# Nanobody variants against an actinomycete cyclase

The starting design is a 118-residue nanobody (VHH) that sits across helices and loops of a cyclase from Actinomycetes, making most of its contacts through CDR3. All structures and binding outcomes here come from computation, and none is measured.

Target sequence: MRRTLIVARMNAEDSADVARIFADSDATELPRMIGVDRRTLFRFHGLYFHLVEADADITGDLYKARSHPLYQDINERLAEFISPFDPGWREPKDAMAETFYSWSAT

Starting nanobody: EVQLVESGGGVVQPGRSLRLSCAASGFTLSVSYMHWVRQAPGKGLEWIGNIDSKGITEYNPSLKSLVTISRDDSTNTLYLQMNSLRAEDTAIYYCARHSFGHNSMDYWGKGTLVTVSS

Backbone model:
Amino acid sequence: MRRTLIVARMNAEDSADVARIFADSDATELPRMIGVDRRTLFRFHGLYFHLVEADADITGDLYKARSHPLYQDINERLAEFISPFDPGWREPKDAMAETFYSWSAT
Amino acid sequence: EVQLVESGGGVVQPGRSLRLSCAASGFTLSVSYMHWVRQAPGKGLEWIGNIDSKGITEYNPSLKSLVTISRDDSTNTLYLQMNSLRAEDTAIYYCARHSFGHNSMDYWGKGTLVTVSS
């Protein structure tokens, strides 16, 4: 199980719109094309947290999808509501939260 | 095919102004989140600022008074206005599209070189 956590800015009142945008996109073939198994969205004040779970690293398939019409559509729709957390983001790794501890009961 | 092509670079004297262009094709700028980034010789990438789909801009605090980002939706072109250029502004300047799935920039132009020299 691979987990990716994306952190960004979002007004708390926009969370329903963002959830609908993802619900529409998740009903398409896009999550399967990228290899996403589960998506969970959290909000906290002006922050948005996006947890993606997959069996494998999705970075390559996500990058290949970047010009696909379904990817462009959701990226454009999110641009109204989501903004980058840190204006210094230069590389994909710098933009994602790093795991620094994991534990499992099983 | 998504493409970003920067232009307008060249050699300029210190204290002058310069406007860079970024022509986008294969996607619509007016519904995209766009960045300007630069890289000085031997240095890392430095974020200049961005413009969201509503035309709202945000800038690197160290550059805020010197730069302006704008967009012409009818030509699908992004602009970077730079004023009071200094030698330390010598860099390759890139425009880039933001991806909320990557939480970073997914398409970059090849860049345009600006050399500020007396």

Numbering is sequential along each chain and follows no antibody scheme. In CDR3, Phe100 rests against target Leu78, Ala79, Ile82 and Ser83, while Arg97, Asp106 and Tyr107 gather around target Arg66. Binder Ser99 and His102 hydrogen-bond to target Tyr71. Outside this loop, binder Tyr33 and Trp47 lie along the target loop from Ser83 to Gly88, and binder Glu58 forms a salt bridge with target Arg9. Each design is built on, and compared with, the best one so far, called the parent.

Design 1. Val31→Ala, in CDR1, ranks about level with the parent. Both side chains lean on target Glu76, so the extra methyl groups of valine appear to add little there. The starting design remains the parent.

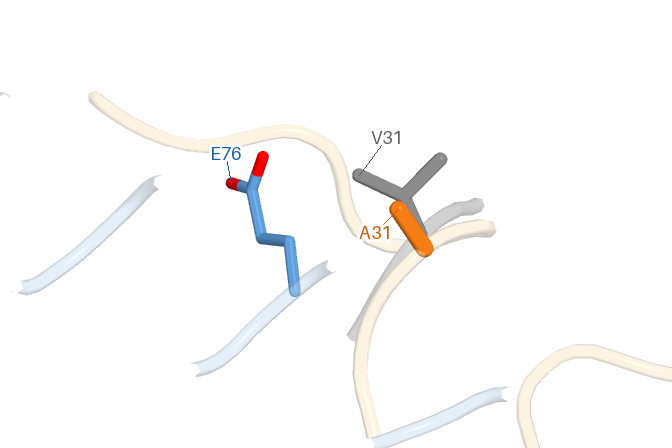
Val31→Ala beside target Glu76, with the old side chain in gray, the new one in orange and the target in blue. Only one of the repeated predictions is pictured each time, with dashes for its possible hydrogen bonds; the text goes by what most predictions agree on, which may be fewer bonds.

Design 2. Val31→Trp with Phe100→Ile gives a far worse predicted binder, which cannot be placed reliably on the target. In the parent, Val31 touches target Glu76, and the Phe100 ring covers the largely nonpolar patch around target Leu78 and Ile82. A smaller, branched isoleucine may cover that patch poorly, or tryptophan may be too bulky at 31. The two effects cannot be separated, and both replacements are dropped.

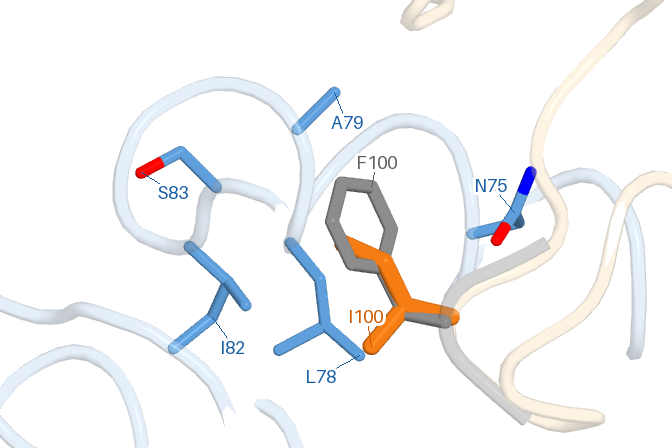
Phe100→Ile laid onto the parent's pose, with target Asn75, Leu78, Ala79, Ile82 and Ser83.

Design 3. With Arg97→Lys, at the start of CDR3, the design ranks far worse. Arginine hydrogen-bonds to target Gln72 and to the backbone of target Arg66, whereas the lysine variant finds no dependable binding position. Since the positive charge is preserved, the likely loss is arginine's reach and its flat guanidinium group, which can donate hydrogen bonds in several directions. Arg97 stays.

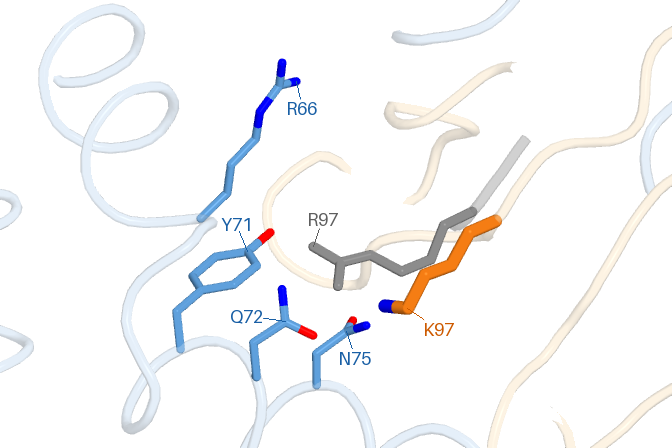
Arg97→Lys with target Arg66, Tyr71, Gln72 and Asn75.

Design 4. Val31→His leaves the ranking essentially unchanged. Histidine lies against target Glu76, as valine and alanine do, with no added hydrogen bond. This contact seems to accept quite different side chains without rewarding them, and the replacement is not kept.

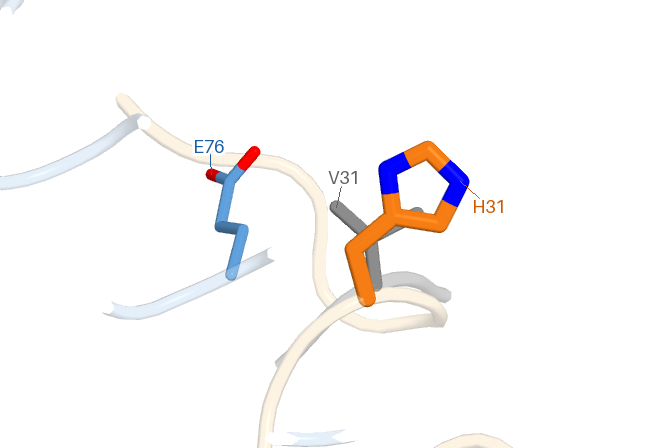
Val31→His next to target Glu76.

Design 5. Ser53→Val, in CDR2, makes a better predicted binder. Serine touches target Ala79 and hydrogen-bonds to its backbone; valine gives up the bond and keeps the packing. Elsewhere, binder Ser104 comes into contact with target Pro92. A small hydrophobic side chain plausibly suits the alanine's methyl group better than a hydroxyl, which must shed water to bind. This design becomes the parent.

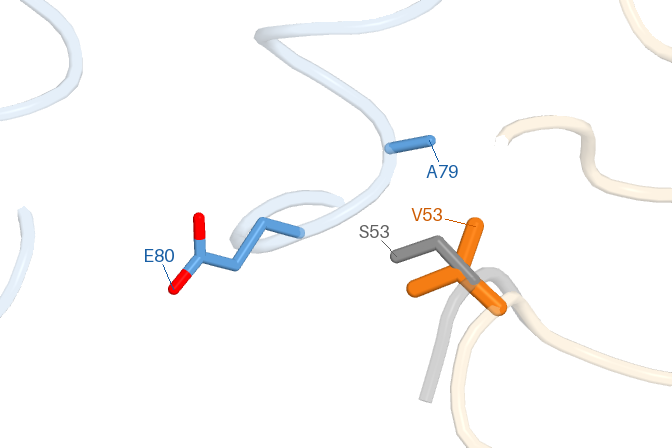
Ser53→Val with target Ala79 and Glu80.

Design 6. Val31→Lys and the CDR3 replacement His102→Phe together rank better. Lys31 lies against target Glu76, with no salt bridge modelled despite the opposite charges. Phe102 keeps histidine's contact with target Leu62, loses its hydrogen bond to Tyr71 and reaches Tyr63, while binder Asp106 loses its hold on target Arg66. Better nonpolar packing at 102 is a reasonable explanation, but charge attraction at 31 may also contribute, and neither is tested alone. Both pass into the new parent.

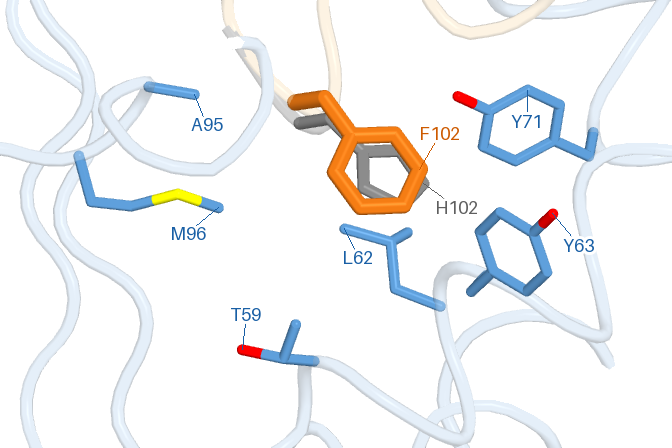
His102→Phe among target Thr59, Leu62, Tyr63, Tyr71, Ala95 and Met96.

Design 7. Phe102→Asp with Tyr107→Glu, both in CDR3, ranks far worse. Asp102 still touches target Leu62 and forms a salt bridge with Arg66, but no longer reaches Tyr63. The parent's Tyr107 lies against target Arg66 and hydrogen-bonds to it, while Glu107 makes no lasting contact. Binder Ser104 and Asp106 also pick up contacts with that arginine. These gains apparently cannot repay the lost ring packing or the cost of a charge beside a leucine. Either replacement could be responsible, and neither is kept.

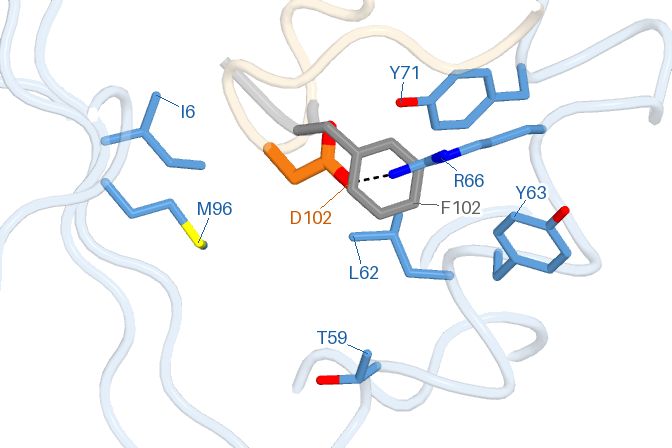
Phe102→Asp with nearby target residues including Leu62, Tyr63, Arg66 and Tyr71.

Design 8. Gly26→Tyr, in CDR1, is neither a better nor a poorer predicted binder. Glycine only grazes target Gln72, and the much larger tyrosine does no more, although binder Asp106 regains contact with target Arg66. The position seems too peripheral for added bulk to find a partner. The parent stands.

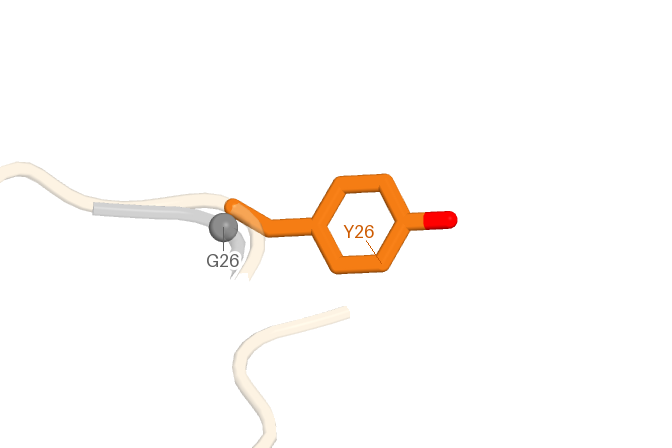
Gly26→Tyr, with no target residue near enough to be drawn.

Design 9. Ser99→Asn, in CDR3, yields a poorer predicted binder. Asparagine preserves serine's hydrogen bond to target Tyr71 and also presses against that residue. Binder Phe102 gains contact with target Met96, and binder Asp106 re-engages target Arg66. The contacts, which only grow, do not explain the decline. Ser99 is retained.

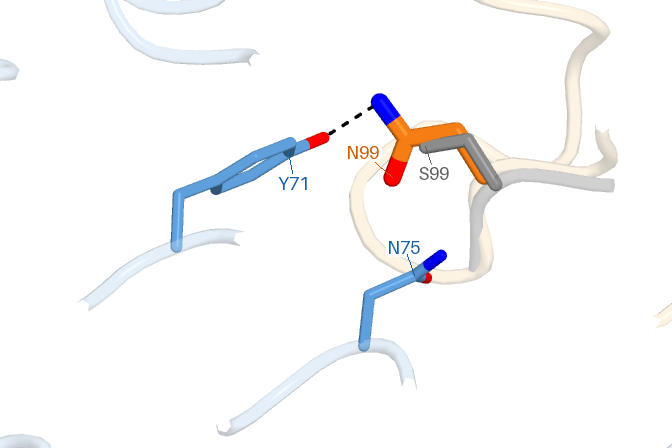
Ser99→Asn beside target Tyr71 and Asn75.

Design 10. After Tyr107→His, the design ranks worse. Like tyrosine, histidine rests on target Arg66 and hydrogen-bonds to it, and binder Trp47, Glu58 and Asp106 even add contacts, so the pattern offers no clear cause. One possibility is that the smaller, more polar ring is a poorer surface for the arginine to lie against. The parent keeps Tyr107.

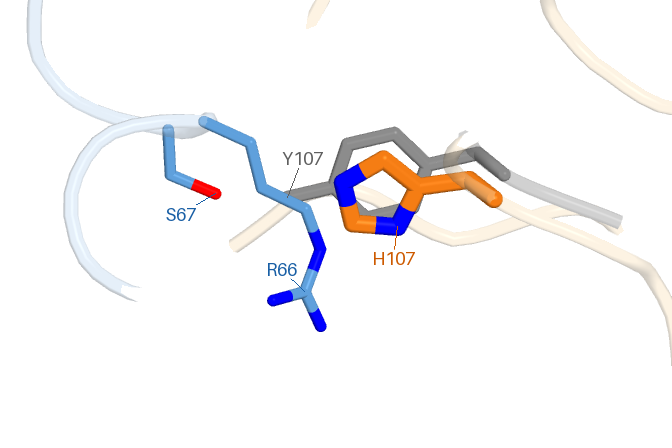
Tyr107→His with target Arg66 and Ser67.

Design 11. Phe102→Leu ranks better than the parent. Leucine meets the same target residues as phenylalanine, Leu62 and Tyr63. Nearby, binder Asp106 recovers its packing and backbone hydrogen bond with target Arg66, while binder Asn103 stops packing against target Ala95. The site seems to favor a hydrophobic side chain without needing a ring, and the smaller leucine may let the neighboring loop settle more comfortably. Leu102 is carried forward.

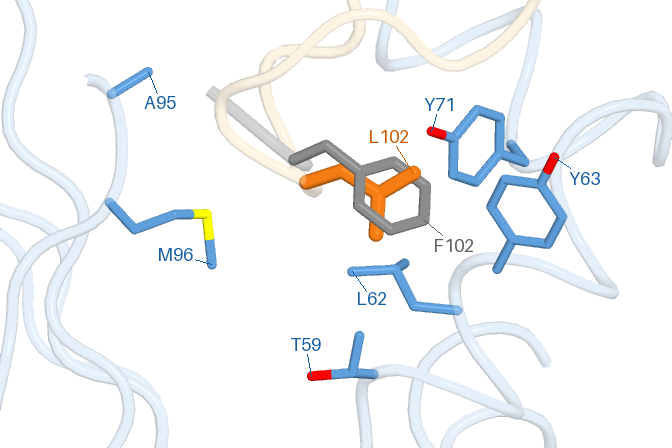
Phe102→Leu among target Thr59, Leu62, Tyr63, Tyr71, Ala95 and Met96.

Design 12. Combining Phe100→Met and Asn103→Gln in CDR3 produces a poorer predicted binder. Met100 keeps the backbone hydrogen bond to target Asn75 and most of the nonpolar patch, but its packing shifts from Ser83 toward Asn75. Gln103 stays on target Ile6 and reaches Ala8, yet loses asparagine's hydrogen bond to the backbone of target Ala95. Losing a rigid ring, or lengthening a well-placed amide, could each account for the result. Both replacements are set aside.

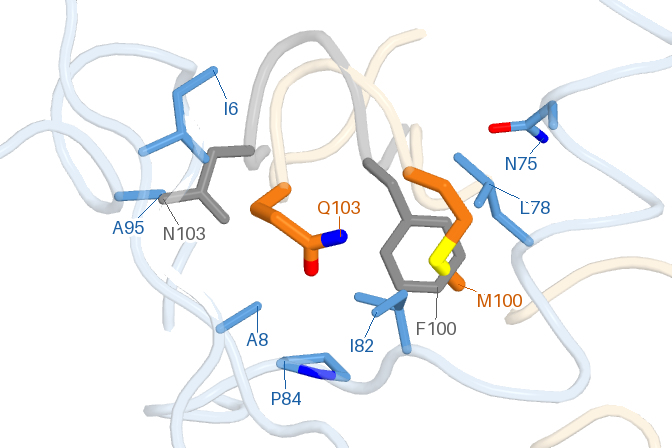
Phe100→Met and Asn103→Gln with target Ile6, Ala8, Asn75, Leu78, Ile82, Pro84 and Ala95.

Design 13. Tyr107→Phe makes no appreciable difference to the ranking. Removing the hydroxyl removes the hydrogen bond to target Arg66, but the ring still lies against that residue. Since histidine keeps such a bond and fares worse, the six-membered aromatic ring appears to matter more than the bond. The parent is unchanged.

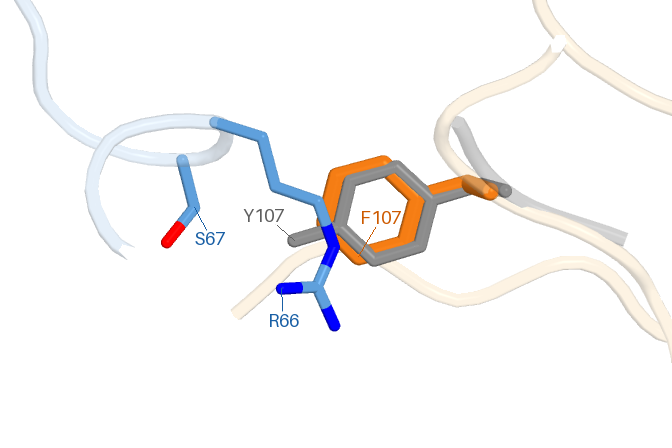
Tyr107→Phe beside target Arg66 and Ser67.

Design 14. Asp106→Lys, near the end of CDR3, is a far poorer predicted binder. In the parent, Asp106 sits against target Arg66, hydrogen-bonds to it through its own backbone and also bonds to target Tyr71. No trustworthy complex emerges with lysine. Reversing the charge probably sets up repulsion with the arginine and disrupts the bond to the tyrosine. Asp106 stays.

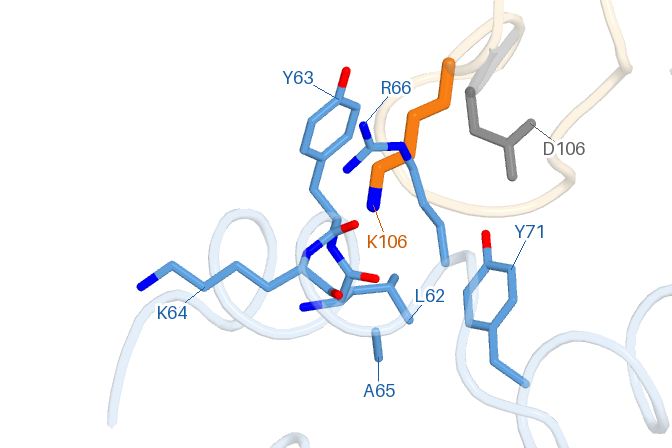
Asp106→Lys laid onto the parent's pose, with target Leu62 through Arg66 and Tyr71.

Design 15. With Tyr33→Trp, in CDR1, the design ranks on a par with the parent. Tryptophan retains tyrosine's contacts with target Ser83 and Pro84, and extends to Ala79, touching it and hydrogen-bonding to its backbone. Binder Asn103 also packs against target Ala95 again. There seems to be room for the larger ring, but the added contacts bring no predicted benefit, and Tyr33 remains.

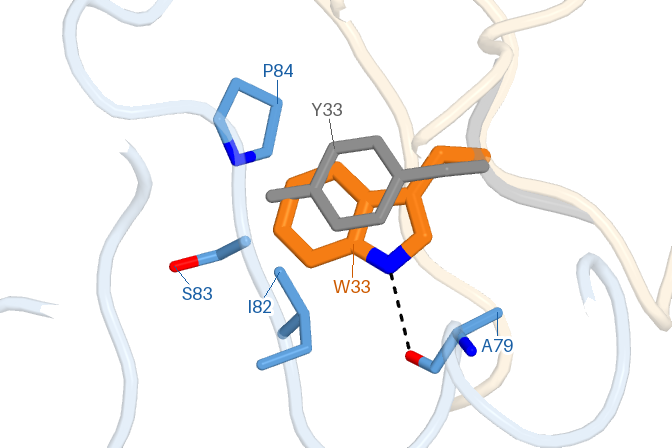
Tyr33→Trp with target Ala79, Ile82, Ser83 and Pro84.

Design 16. Val53→Phe ranks worse. In this parent valine touches target Ala79 and Glu80, and phenylalanine reaches nothing further, though binder Asn103 regains its packing with target Ala95. The contacts alone show no reason for the drop. Taken with the serine result, it suggests a spot that suits a compact hydrophobic group and accommodates a large ring less easily. Val53 is kept.

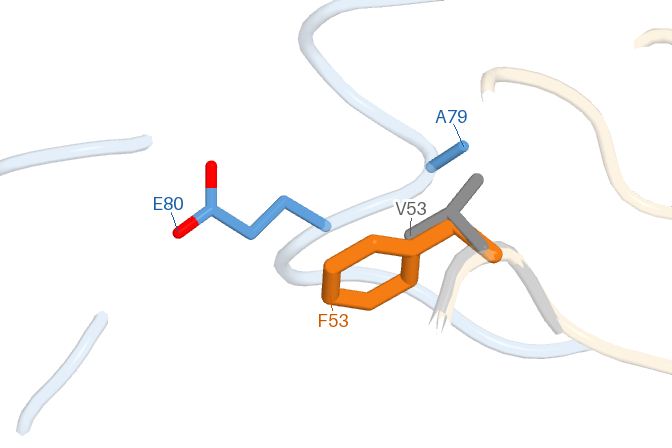
Val53→Phe next to target Ala79 and Glu80.

Design 17. Phe100→Leu together with Asn103→Leu gives a much poorer predicted binder. Leu100 holds the backbone hydrogen bond to target Asn75 but leaves Leu78 and picks up Pro84. Leu103 loses both the packing against target Ile6 and the bond to the Ala95 backbone, and only brushes that alanine. Binder Leu102 also trades target Tyr63 for Tyr71. Leucine has no side-chain amide to offer at 103 and less surface than a ring at 100, so either change may unsettle the loop. Neither is carried forward.

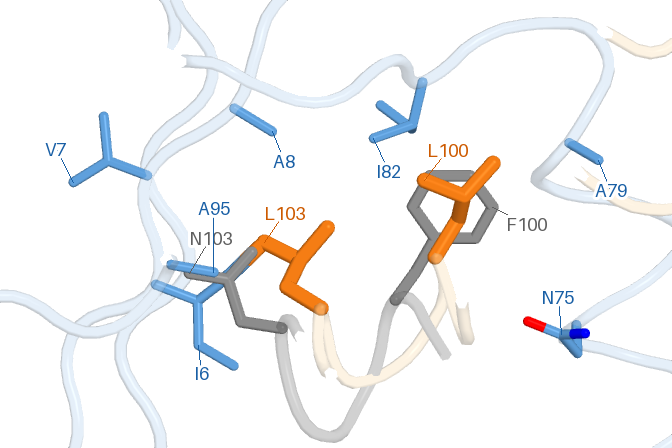
Phe100→Leu and Asn103→Leu with target Ile6, Val7, Ala8, Asn75, Ala79, Ile82 and Ala95.

Design 18. Gly101→Leu, in the middle of CDR3, is a better predicted binder. Glycine makes only glancing contact with target Ile6, Leu62 and Asn75, whereas leucine nestles against target Leu62, Tyr71 and Ile74. Next door, binder Phe100 adds contact with target Pro84. The new side chain most likely fills a hydrophobic space that glycine leaves empty, and it is kept.

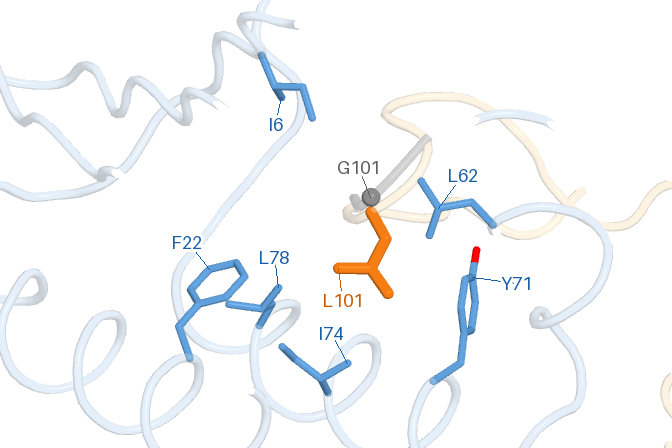
Gly101→Leu among target Ile6, Phe22, Leu62, Tyr71, Ile74 and Leu78.

Design 18 is the best of the series. It carries Val31→Lys, Ser53→Val, Gly101→Leu and His102→Leu, the last by way of phenylalanine. It ranks far better than the starting design, and its interface is predicted with confidence.

Final nanobody: EVQLVESGGGVVQPGRSLRLSCAASGFTLSKSYMHWVRQAPGKGLEWIGNIDVKGITEYNPSLKSLVTISRDDSTNTLYLQMNSLRAEDTAIYYCARHSFLLNSMDYWGKGTLVTVSS

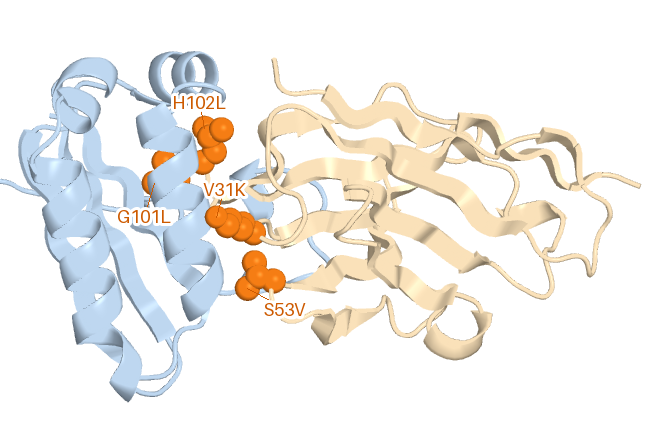
The whole final complex, with the target in pale blue, the binder in pale orange and the side chains that differ from the start as orange spheres.

Against this target, the predictions favor a CDR3 with a hydrophobic middle and precise polar contacts on either side. Binder Phe100 covers the patch around target Leu78 and Ile82, Leu101 fits against target Leu62, Tyr71 and Ile74, and Leu102 meets target Leu62 and Tyr63. Around target Arg66, they favor arginine at binder position 97, aspartate at 106 and tyrosine or phenylalanine at 107. Binder Ser99 and Asn103 supply short polar side chains that bond to target Tyr71 and the Ala95 backbone, respectively. Outside CDR3, compact valine is preferred at 53, while 26, 31 and 33 tolerate the single replacements tried. Binder Trp47, Glu58 and His98 also contact the target, but their importance is untested.

The predictions strongly disfavor lysine at binder position 97 or 106, and also count against Asn99, His107 and Phe53. Paired replacements that remove Phe100, with or without Asn103, or that put acids at 102 and 107 also rank worse, though each position's share is unknown. An extra hydrogen bond or salt bridge is no assurance of better predicted binding here. The gains accompany nonpolar side chains of suitable size placed against nonpolar parts of the target.